# Substitutions in a minibinder against oligoribonuclease

Our target is bacterial oligoribonuclease.

Target sequence: MGTNLTWVDLEMTGLNPDTMVILEIATVVTDANLNVIAEGPHLAINYPEEVLDRMEQWSRTHHQESGLLDRVRASKCNCAQAEQATLKFVASHFKKGESPLCGNSVWQDRRFLARHMPLLEDYLHYRIIDVSSIKELAKRWYPGFPPYQKKKEHLALNDIRESIEELKYFRKNIFIQS

Starting minibinder sequence: MTEEEAQEIINYMKDKFTLEMLEEFDAYTDEELWMYMGEALEDFIDDELFLFENEDELRKLSREFVREQLNQ

Co-folded model of the target and the binder:
């Protein structure tokens, strides 16, 4: 059984996957020790303006400020093409069902993958490694444990790297080493 | 949390959220509302222990804020 891990981060137009869409997908593969093995596709996905007009206002403000909306409008990549490119990358590193889906609050990403990128979603193992779950346990079992300090100069494109670093912080400081 | 802390958070929310956003938030369940407002408050407060200890109060404050802004 392989021990390498697939990390995914999505940007979306809103909360409900039935009415909202995926605007951006990024993928990274790490080994079990959280060393990056490969960086996969990082794609903005184009949609007609009438689809973008349905975007929730909080999301619109955030994606305008980050520059994502400009990249979405300039992109020639549609959702199916983004799925195909990402799946090709993941399949080059894993057999079907071999890697869990990893990230931060990644249960929400998985809802969107199931609705909009079902081939990619089905390729990943049904289990997840969600760094937010480890954070919740650390708060409860280690009261007073200092939180991981995210970098203030963070670029929006580094969300996967911040999740990996947060998990490394927990592994170093609260997991038993043997 | 103190009244001063709550007022500071209210002032932040007034500055951060437009009426259009609040109208959308009014239709959200409390869990959905917290997914957005919680993220914004985590960025503002930058104190994980305060957020953990006061989450129930912050969730209530967030829903009351949305209702108050739209009902006035």
């Amino acid at each position: 059984m392989g021990t390498n891990l697939t990390w995914v981060d999505l940007e979306m137009t809103g909360l409900n996957p039935d009415t909202m869409v995926i605007l951006e997908i990024a993928t990274v593969v790490t080994d079990a020790n959280l060393n990056v093995i490969a960086e996969g596709p990082h794609l903005a996905i184009n949609y007609p303006e009438e689809v973008l007009d349905r975007m929730e206002q909080w999301s619109r403000t955030h994606h305008q400020e980050s520059g994502l909306l400009d990249r979405v409008r300039a992109s020639k990549c549609n959702c199916a093409q983004a799925e195909q490119a990402t799946l090709k990358f993941v399949a080059s590193h894993f057999k079907k069902g071999e890697s869990p889906l990893c990230g931060n609050s990644v249960w929400q990403d998985r809802r969107f993958l199931a609705r909009h990128m079902p081939l990619l979603e089905d390729y990943l193992h049904y289990r997840i490694i969600d760094v937010s779950s480890i954070k919740e346990l650390a708060k409860r079992w280690y009261p007073g444990f200092p939180p991981y300090q995210k970098k203030k100069e963070h670029l929006a494109l580094n969300d996967i790297r911040e999740s990996i670093e947060e998990l490394k912080y927990f592994r170093k400081n609260i997991f038993i080493q043997s | 949390m103190t009244e001063e802390e709550a007022q500071e958070i209210i002032n932040y929310m007034k500055d951060k959220f437009t009426l259009e956003m609040l109208e959308e938030f009014d239709a959200y369940t409390d869990e959905e509302l917290w997914m957005y407002m919680g993220e914004a408050l985590e960025d503002f407060i930058d104190d994980e222990l305060f957020l953990f200890e006061n989450e129930d109060e912050l969730r209530k404050l967030s829903r009351e804020f949305v209702r108050e802004q739209l009902n006035q």

Every structure we discuss is a computational prediction, and every effect is calculated from the modelled interface rather than measured.

## p.Tyr28Phe

We begin with p.Tyr28Phe, which leaves predicted binding about the same. The binder's Tyr28 sits in a loop, where it rests against target Leu15 and hydrogen bonds to target Glu56. Phenylalanine gives up both interactions and lays its ring against Glu56 instead. The hydroxyl therefore seems dispensable, but removing it brings no clear benefit, and the starting design remains the running best.

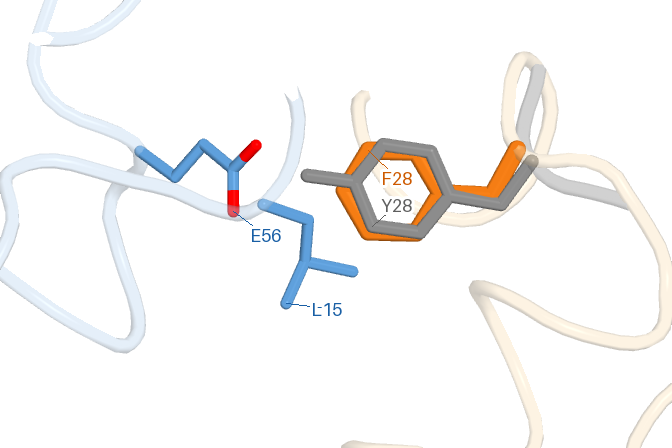
The p.Tyr28Phe site with target Leu15 and Glu56, showing the old side chain in gray, the new one in orange and target residues in blue. These views use one predicted model apiece and draw its polar contacts as dashes; the description keeps to bonds found in a majority of the models.

## p.Glu20Leu

With p.Glu20Leu, the design is predicted to bind far more weakly. Glu20, in the binder's second helix, lies against target Gln57, whereas the leucine variant cannot be placed reliably on the target. Perhaps this spot beside a polar amide needs a polar partner, though we have no trustworthy new contacts to check that against. We keep Glu20.

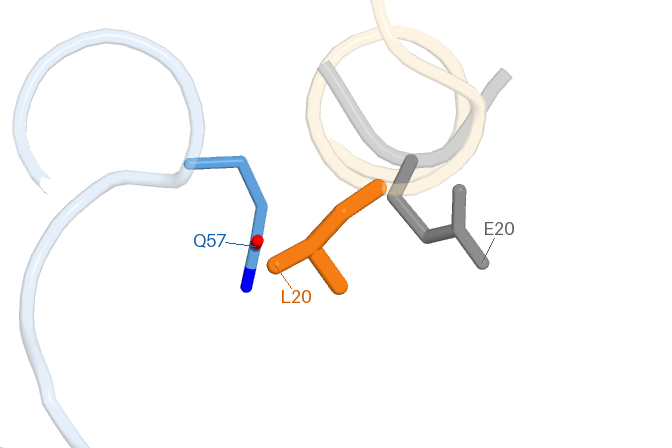
The p.Glu20Leu variant laid onto the earlier design's pose, beside target Gln57.

## p.Ala40Ser

The substitution p.Ala40Ser is predicted to improve binding. In the binder's third helix, Ala40 touches target Trp58, and serine turns that contact into a hydrogen bond. Nearby, binder Glu39 comes into contact with Trp58 while binder Lys16 leaves it. Tryptophan is largely nonpolar but can also hydrogen bond, so a small hydroxyl-bearing neighbor plausibly suits it. This variant becomes the running best.

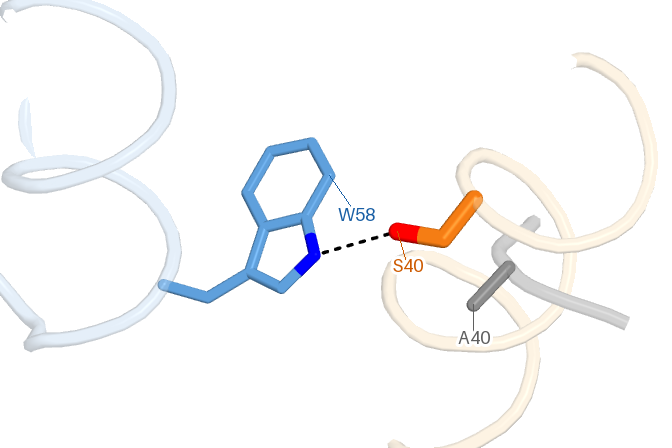
A close view of p.Ala40Ser with target Trp58.

## p.Glu24Asn and p.Phe52Asp

Now we combine p.Glu24Asn and p.Phe52Asp, and the predicted effect is negative. Glu24, in the binder's second helix, lies against target Gln57 and hydrogen bonds to its backbone; the shorter asparagine hardly reaches it. In the fourth helix, Asp52 retains phenylalanine's contact with target Lys139 and adds a salt bridge to target Lys135.

Elsewhere, binder Met35 loses touch with target Gln108, and binder Tyr36 loses its hydrogen bond to target Ser59. The losses may outweigh the new salt bridge, but we cannot separate the two substitutions. Neither is carried forward.

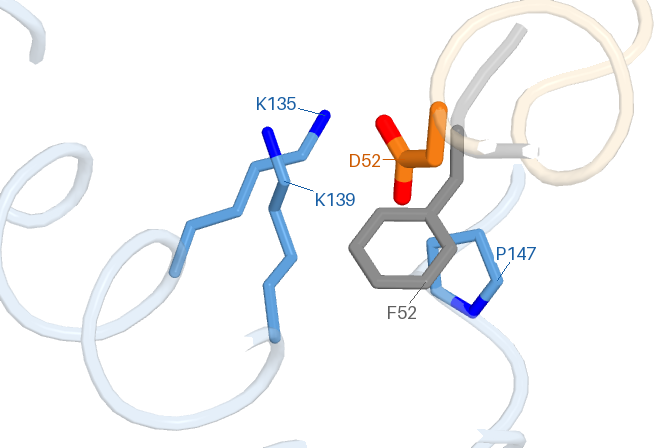
The p.Phe52Asp site with target Lys135, Lys139 and Pro147.

## p.Phe25Lys and p.Leu49Trp

Pairing p.Phe25Lys with p.Leu49Trp gives a large predicted loss. In the running best, Phe25 of the second helix meets target Trp58, and Leu49 of the fourth meets target Pro147. The variant has no dependable bound arrangement. Putting a charge beside an aromatic ring could remove useful nonpolar packing, and a bulky tryptophan could crowd the proline. Either or both might be responsible, and we keep neither.

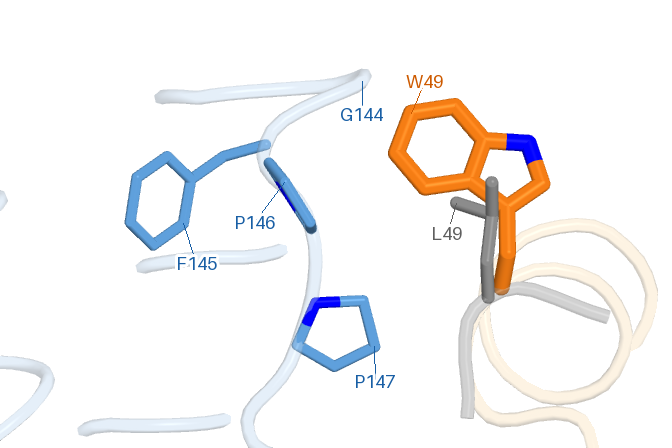
The p.Leu49Trp site with target Gly144, Phe145, Pro146 and Pro147.

## p.Lys16Arg

The p.Lys16Arg variant is predicted to bind more weakly. Lys16, in the binder's first helix, forms a salt bridge with target Glu65 in the running best, and arginine forms one too. Arginine spreads its charge over a broader, flatter group, but the contacts do not explain the difference. Lysine stays.

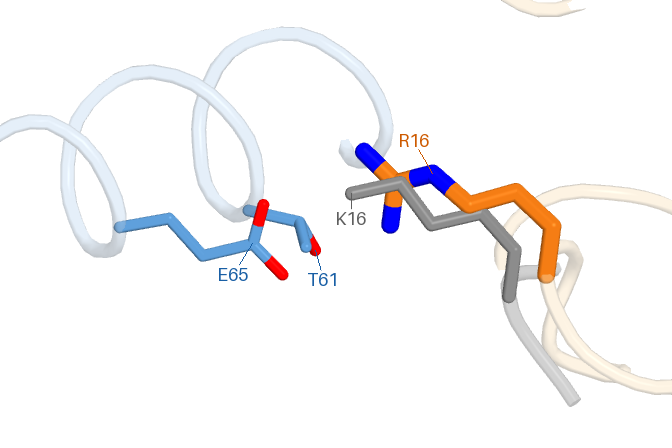
A close view of p.Lys16Arg with target Thr61 and Glu65.

## p.Leu49His

Next, p.Leu49His is predicted to impair binding. The binder's leucine sits against target Pro147, while histidine loses that contact and only grazes target Gly144. A proline ring offers a hydrocarbon surface, which probably suits an aliphatic side chain better than a polar imidazole. The running best retains Leu49.

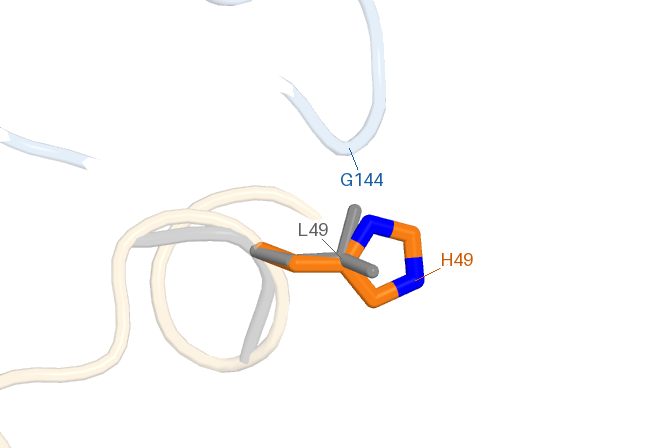
The p.Leu49His site near target Gly144, with the old binder laid onto the new pose.

## p.Met21Ile

For p.Met21Ile, the predicted effect is negative. From the binder's second helix, Met21 reaches target Gln57, Trp58 and Thr61. Isoleucine keeps Gln57 and Trp58 but misses Thr61, and binder Phe17 also loses its contact with Trp58. It seems that a long, flexible chain covers this surface better than a shorter, branched one, even though both are hydrophobic. We keep methionine.

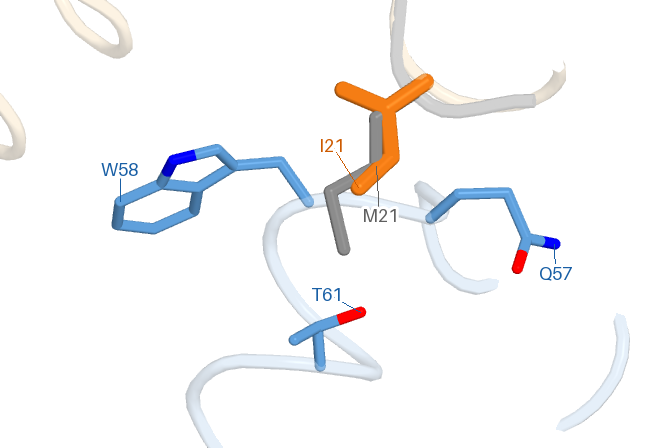
The p.Met21Ile site with target Gln57, Trp58 and Thr61.

## p.Phe52Gln

With p.Phe52Gln, the design is predicted to bind much more tightly. The binder's Phe52 touches target Lys139; glutamine preserves that contact and also reaches target Pro147. A flexible, polar side chain may sit more comfortably than an aromatic ring beside a charged lysine, although the added contact alone hardly explains so large an effect. The running best now carries Ser40 and Gln52.

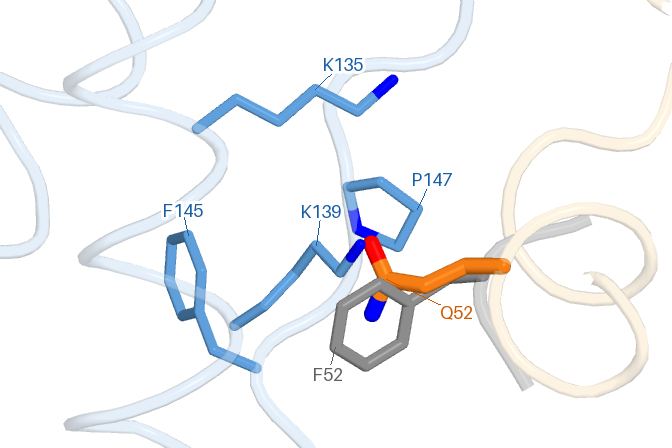
A close view of p.Phe52Gln with target Lys135, Lys139, Phe145 and Pro147.

## p.Tyr28Phe and p.Leu33Met

Together, p.Tyr28Phe and p.Leu33Met give a predicted gain. At binder position 28, a hydrogen bond to target Glu56 gives way to ring packing against the same residue, and binder Glu24 gains contact with Glu56 as well. Position 33, in the third helix, has no consistent target contact as either leucine or methionine.

Recall that p.Tyr28Phe alone makes little difference in the starting design. Methionine might adjust how the binder's helices fit together, but the background has changed too, so we cannot credit either substitution alone. Both join the running best.

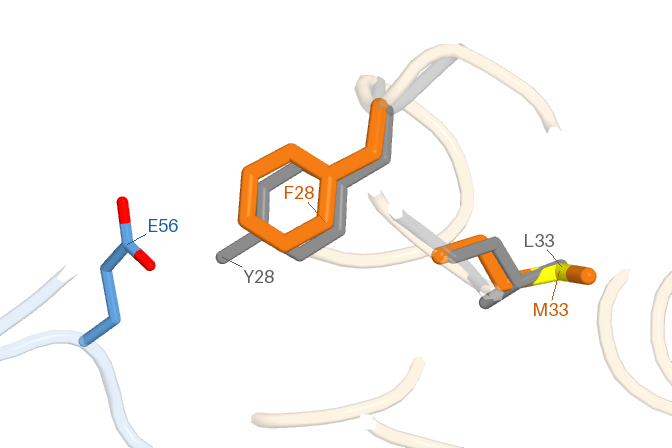
The p.Tyr28Phe and p.Leu33Met sites with target Glu56.

## p.Glu32Ile and p.Tyr36Phe

The combination of p.Glu32Ile and p.Tyr36Phe is predicted to impair binding severely. Both sit in the binder's third helix, where position 32 touches target Leu15 before and after. Phe36 keeps tyrosine's contacts with target Leu15, Glu56 and Trp58, along with the hydrogen bond from its own backbone to Trp58. Without the hydroxyl, however, the hydrogen bonds to target Glu56 and Ser59 disappear, and binder Phe28 also parts from Glu56.

Those missing bonds are a plausible cause, but removing the charge at position 32 may contribute. Both substitutions are dropped.

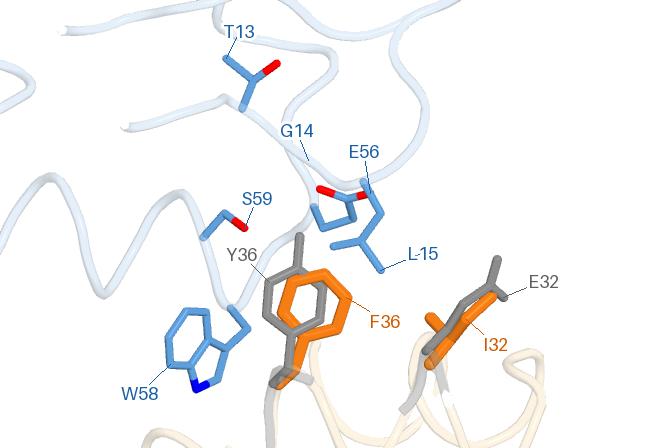
The p.Tyr36Phe and p.Glu32Ile sites with target Thr13, Gly14, Leu15, Glu56, Trp58 and Ser59.

## p.Met35Thr

Predicted binding is essentially unchanged by p.Met35Thr. In the binder's third helix, methionine and the smaller, more polar threonine both lie against target Leu15. This contact apparently does not require a long hydrophobic chain. With no clear advantage to threonine, the running best keeps Met35.

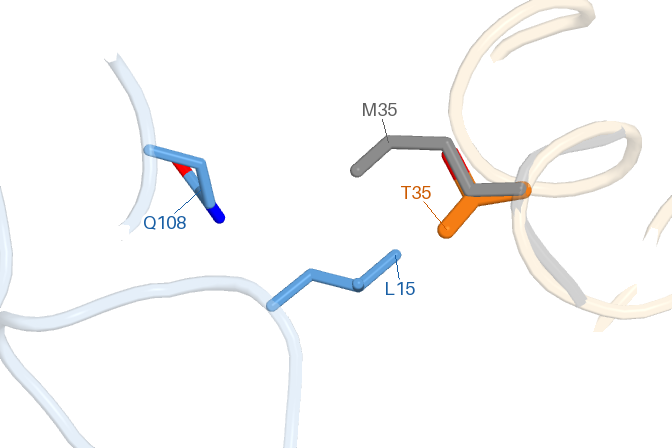
A close view of p.Met35Thr with target Leu15 and Gln108.

## p.Asp47His

For p.Asp47His, the predicted effect is about neutral. This binder loop position only brushes target Gln149, whether it holds aspartate or histidine. Such a marginal contact may be why a change in both charge and shape matters so little. Asp47 stays.

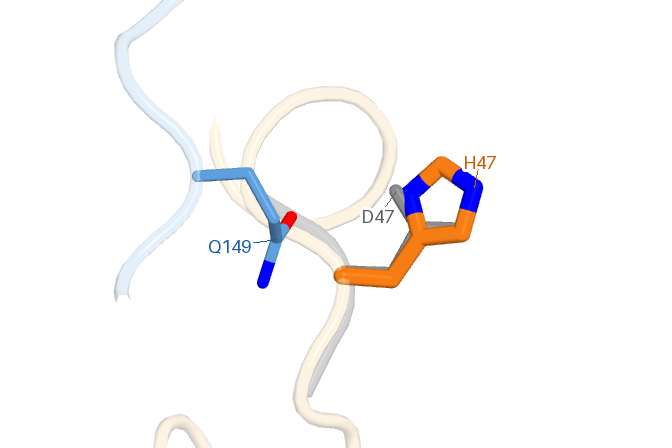
The p.Asp47His site beside target Gln149.

## p.Glu42Gln

The p.Glu42Gln variant is predicted to bind about as tightly as the running best. Glu42, in the binder's third helix, makes only glancing contact with target Lys150, as does glutamine. Opposite charges might look like a useful pair, but there is no salt bridge here to lose, which probably explains the tolerance. We keep glutamate.

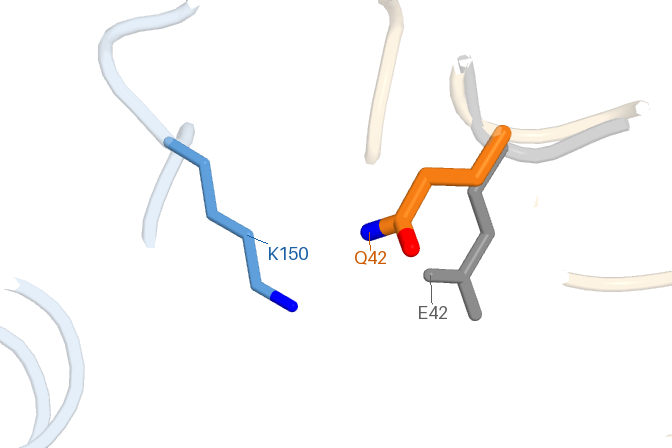
A close view of p.Glu42Gln with target Lys150.

## p.Glu24Arg

With p.Glu24Arg, we see a large predicted loss. The binder's Glu24 lies against target Glu56 and Gln57 and hydrogen bonds to the Gln57 backbone. The arginine variant finds no convincing placement, despite offering a positive charge near an acidic residue. A carboxylate can accept a hydrogen bond from a backbone amide and arginine's side chain cannot, which may be what matters. The substitution is set aside.

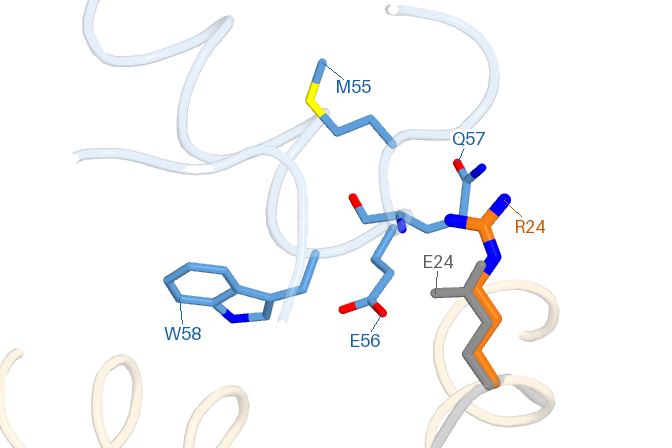
The p.Glu24Arg variant laid onto the earlier design's pose, with target Met55, Glu56, Gln57 and Trp58.

## p.Met21Ile with Gln52, Phe28 and Met33 present

We return to p.Met21Ile in the current running best, and it is predicted to bind far more weakly. Once more, isoleucine touches target Gln57 and Trp58 but loses Thr61. Binder Glu24 gains a hydrogen bond to the Trp58 backbone, while the backbone of binder Tyr36 loses its bond to Trp58. Losing Thr61 in both backgrounds supports the idea that methionine's reach matters, and Met21 stays.

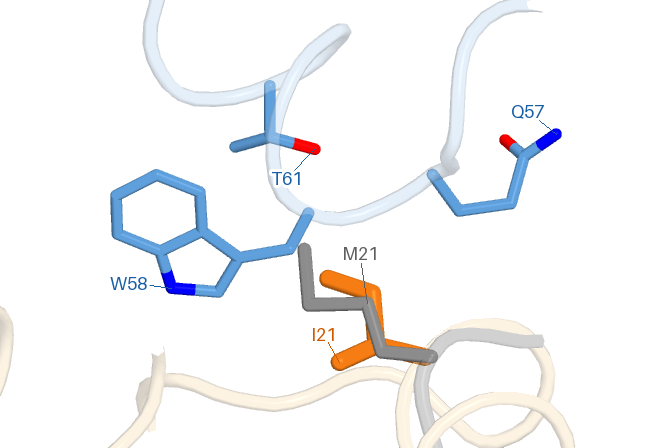
A close view of p.Met21Ile with target Gln57, Trp58 and Thr61.

## p.Glu55Asp

The substitution p.Glu55Asp makes little difference to predicted binding. Glu55, in the binder's fourth helix, forms a salt bridge with target Lys139, whereas the shorter aspartate has no lasting target contact. The bridge therefore seems to contribute little, as often happens when water competes for both charges. The running best is unchanged.

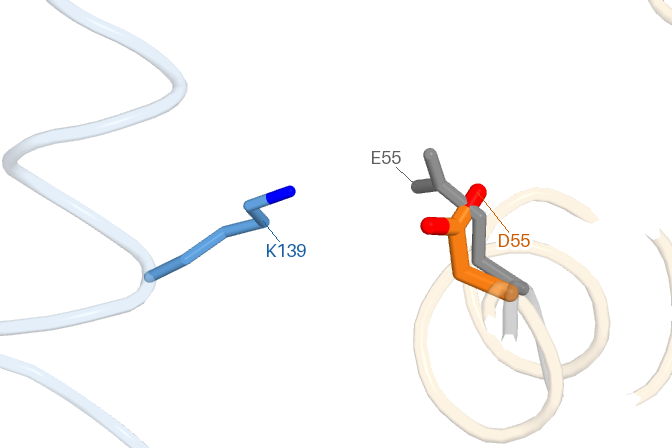
The p.Glu55Asp site with target Lys139.

## p.Glu24Phe

For p.Glu24Phe, the predicted effect is strongly negative. Where the binder's glutamate meets target Glu56 and Gln57, phenylalanine leaves us without a credible complex. Its ring cannot reproduce the hydrogen bond to the Gln57 backbone. Taken with arginine and, less directly, the paired asparagine variant, this suggests a need for a hydrogen bond acceptor with enough reach. We keep Glu24.

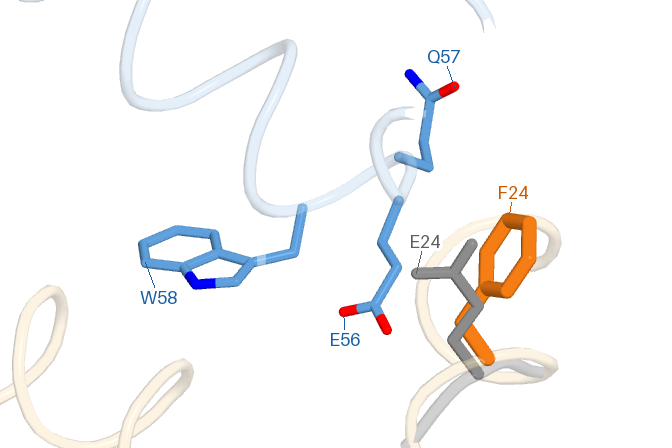
The p.Glu24Phe site with target Glu56, Gln57 and Trp58.

## The design with p.Tyr28Phe, p.Leu33Met, p.Ala40Ser and p.Phe52Gln

The best design overall carries these four substitutions. It is predicted to bind much more tightly than the starting design, and its interface is modelled with confidence.

Final sequence: MTEEEAQEIINYMKDKFTLEMLEEFDAFTDEEMWMYMGESLEDFIDDELFLQENEDELRKLSREFVREQLNQ

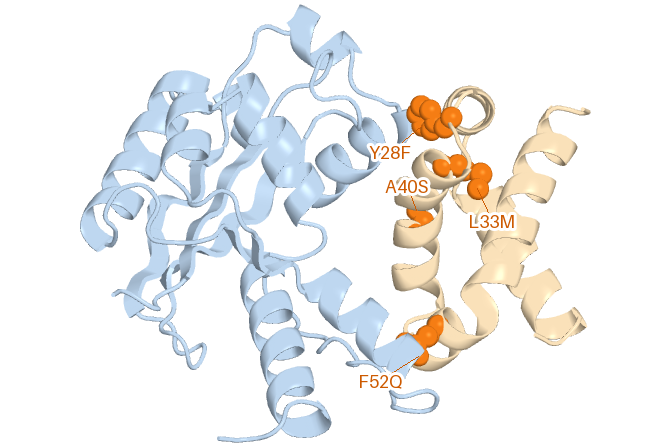
The whole final complex, with the target in pale blue, the binder in pale orange and the side chains that differ from the start as orange spheres.

So what does this target want from a binder? Around target Trp58, the predictions favor nonpolar packing combined with well-placed hydrogen bonds. Binder Phe17, Met21, Phe25 and Tyr36 surround the tryptophan, with a long, flexible chain preferred at position 21 and a small hydroxyl-bearing one at 40. Binder Glu24 bonds to the target's Gln57 backbone, and Tyr36 to its Glu56 and Ser59, although Tyr36 and Phe25 are tested only in paired substitutions. Glutamate is favored at binder position 20, lysine at 16, and Phe28 with Met33 as a pair.

Around target Lys139 and Pro147, the predictions favor an aliphatic leucine at binder position 49 and a neutral, polar glutamine at 52. Binder Asp46 and Glu48 form salt bridges with target Lys152 and Lys135, respectively, though no variant tests them. Binder positions 35, 42, 47 and 55 tolerate the substitutions tried.

The predictions argue against replacing Glu24 with a basic or aromatic residue, and against leucine at binder position 20, isoleucine at 21, histidine at 49 or arginine at 16. More tentatively, they discourage a charge at position 25, extra bulk at 49 and removal of the Tyr36 hydroxyl.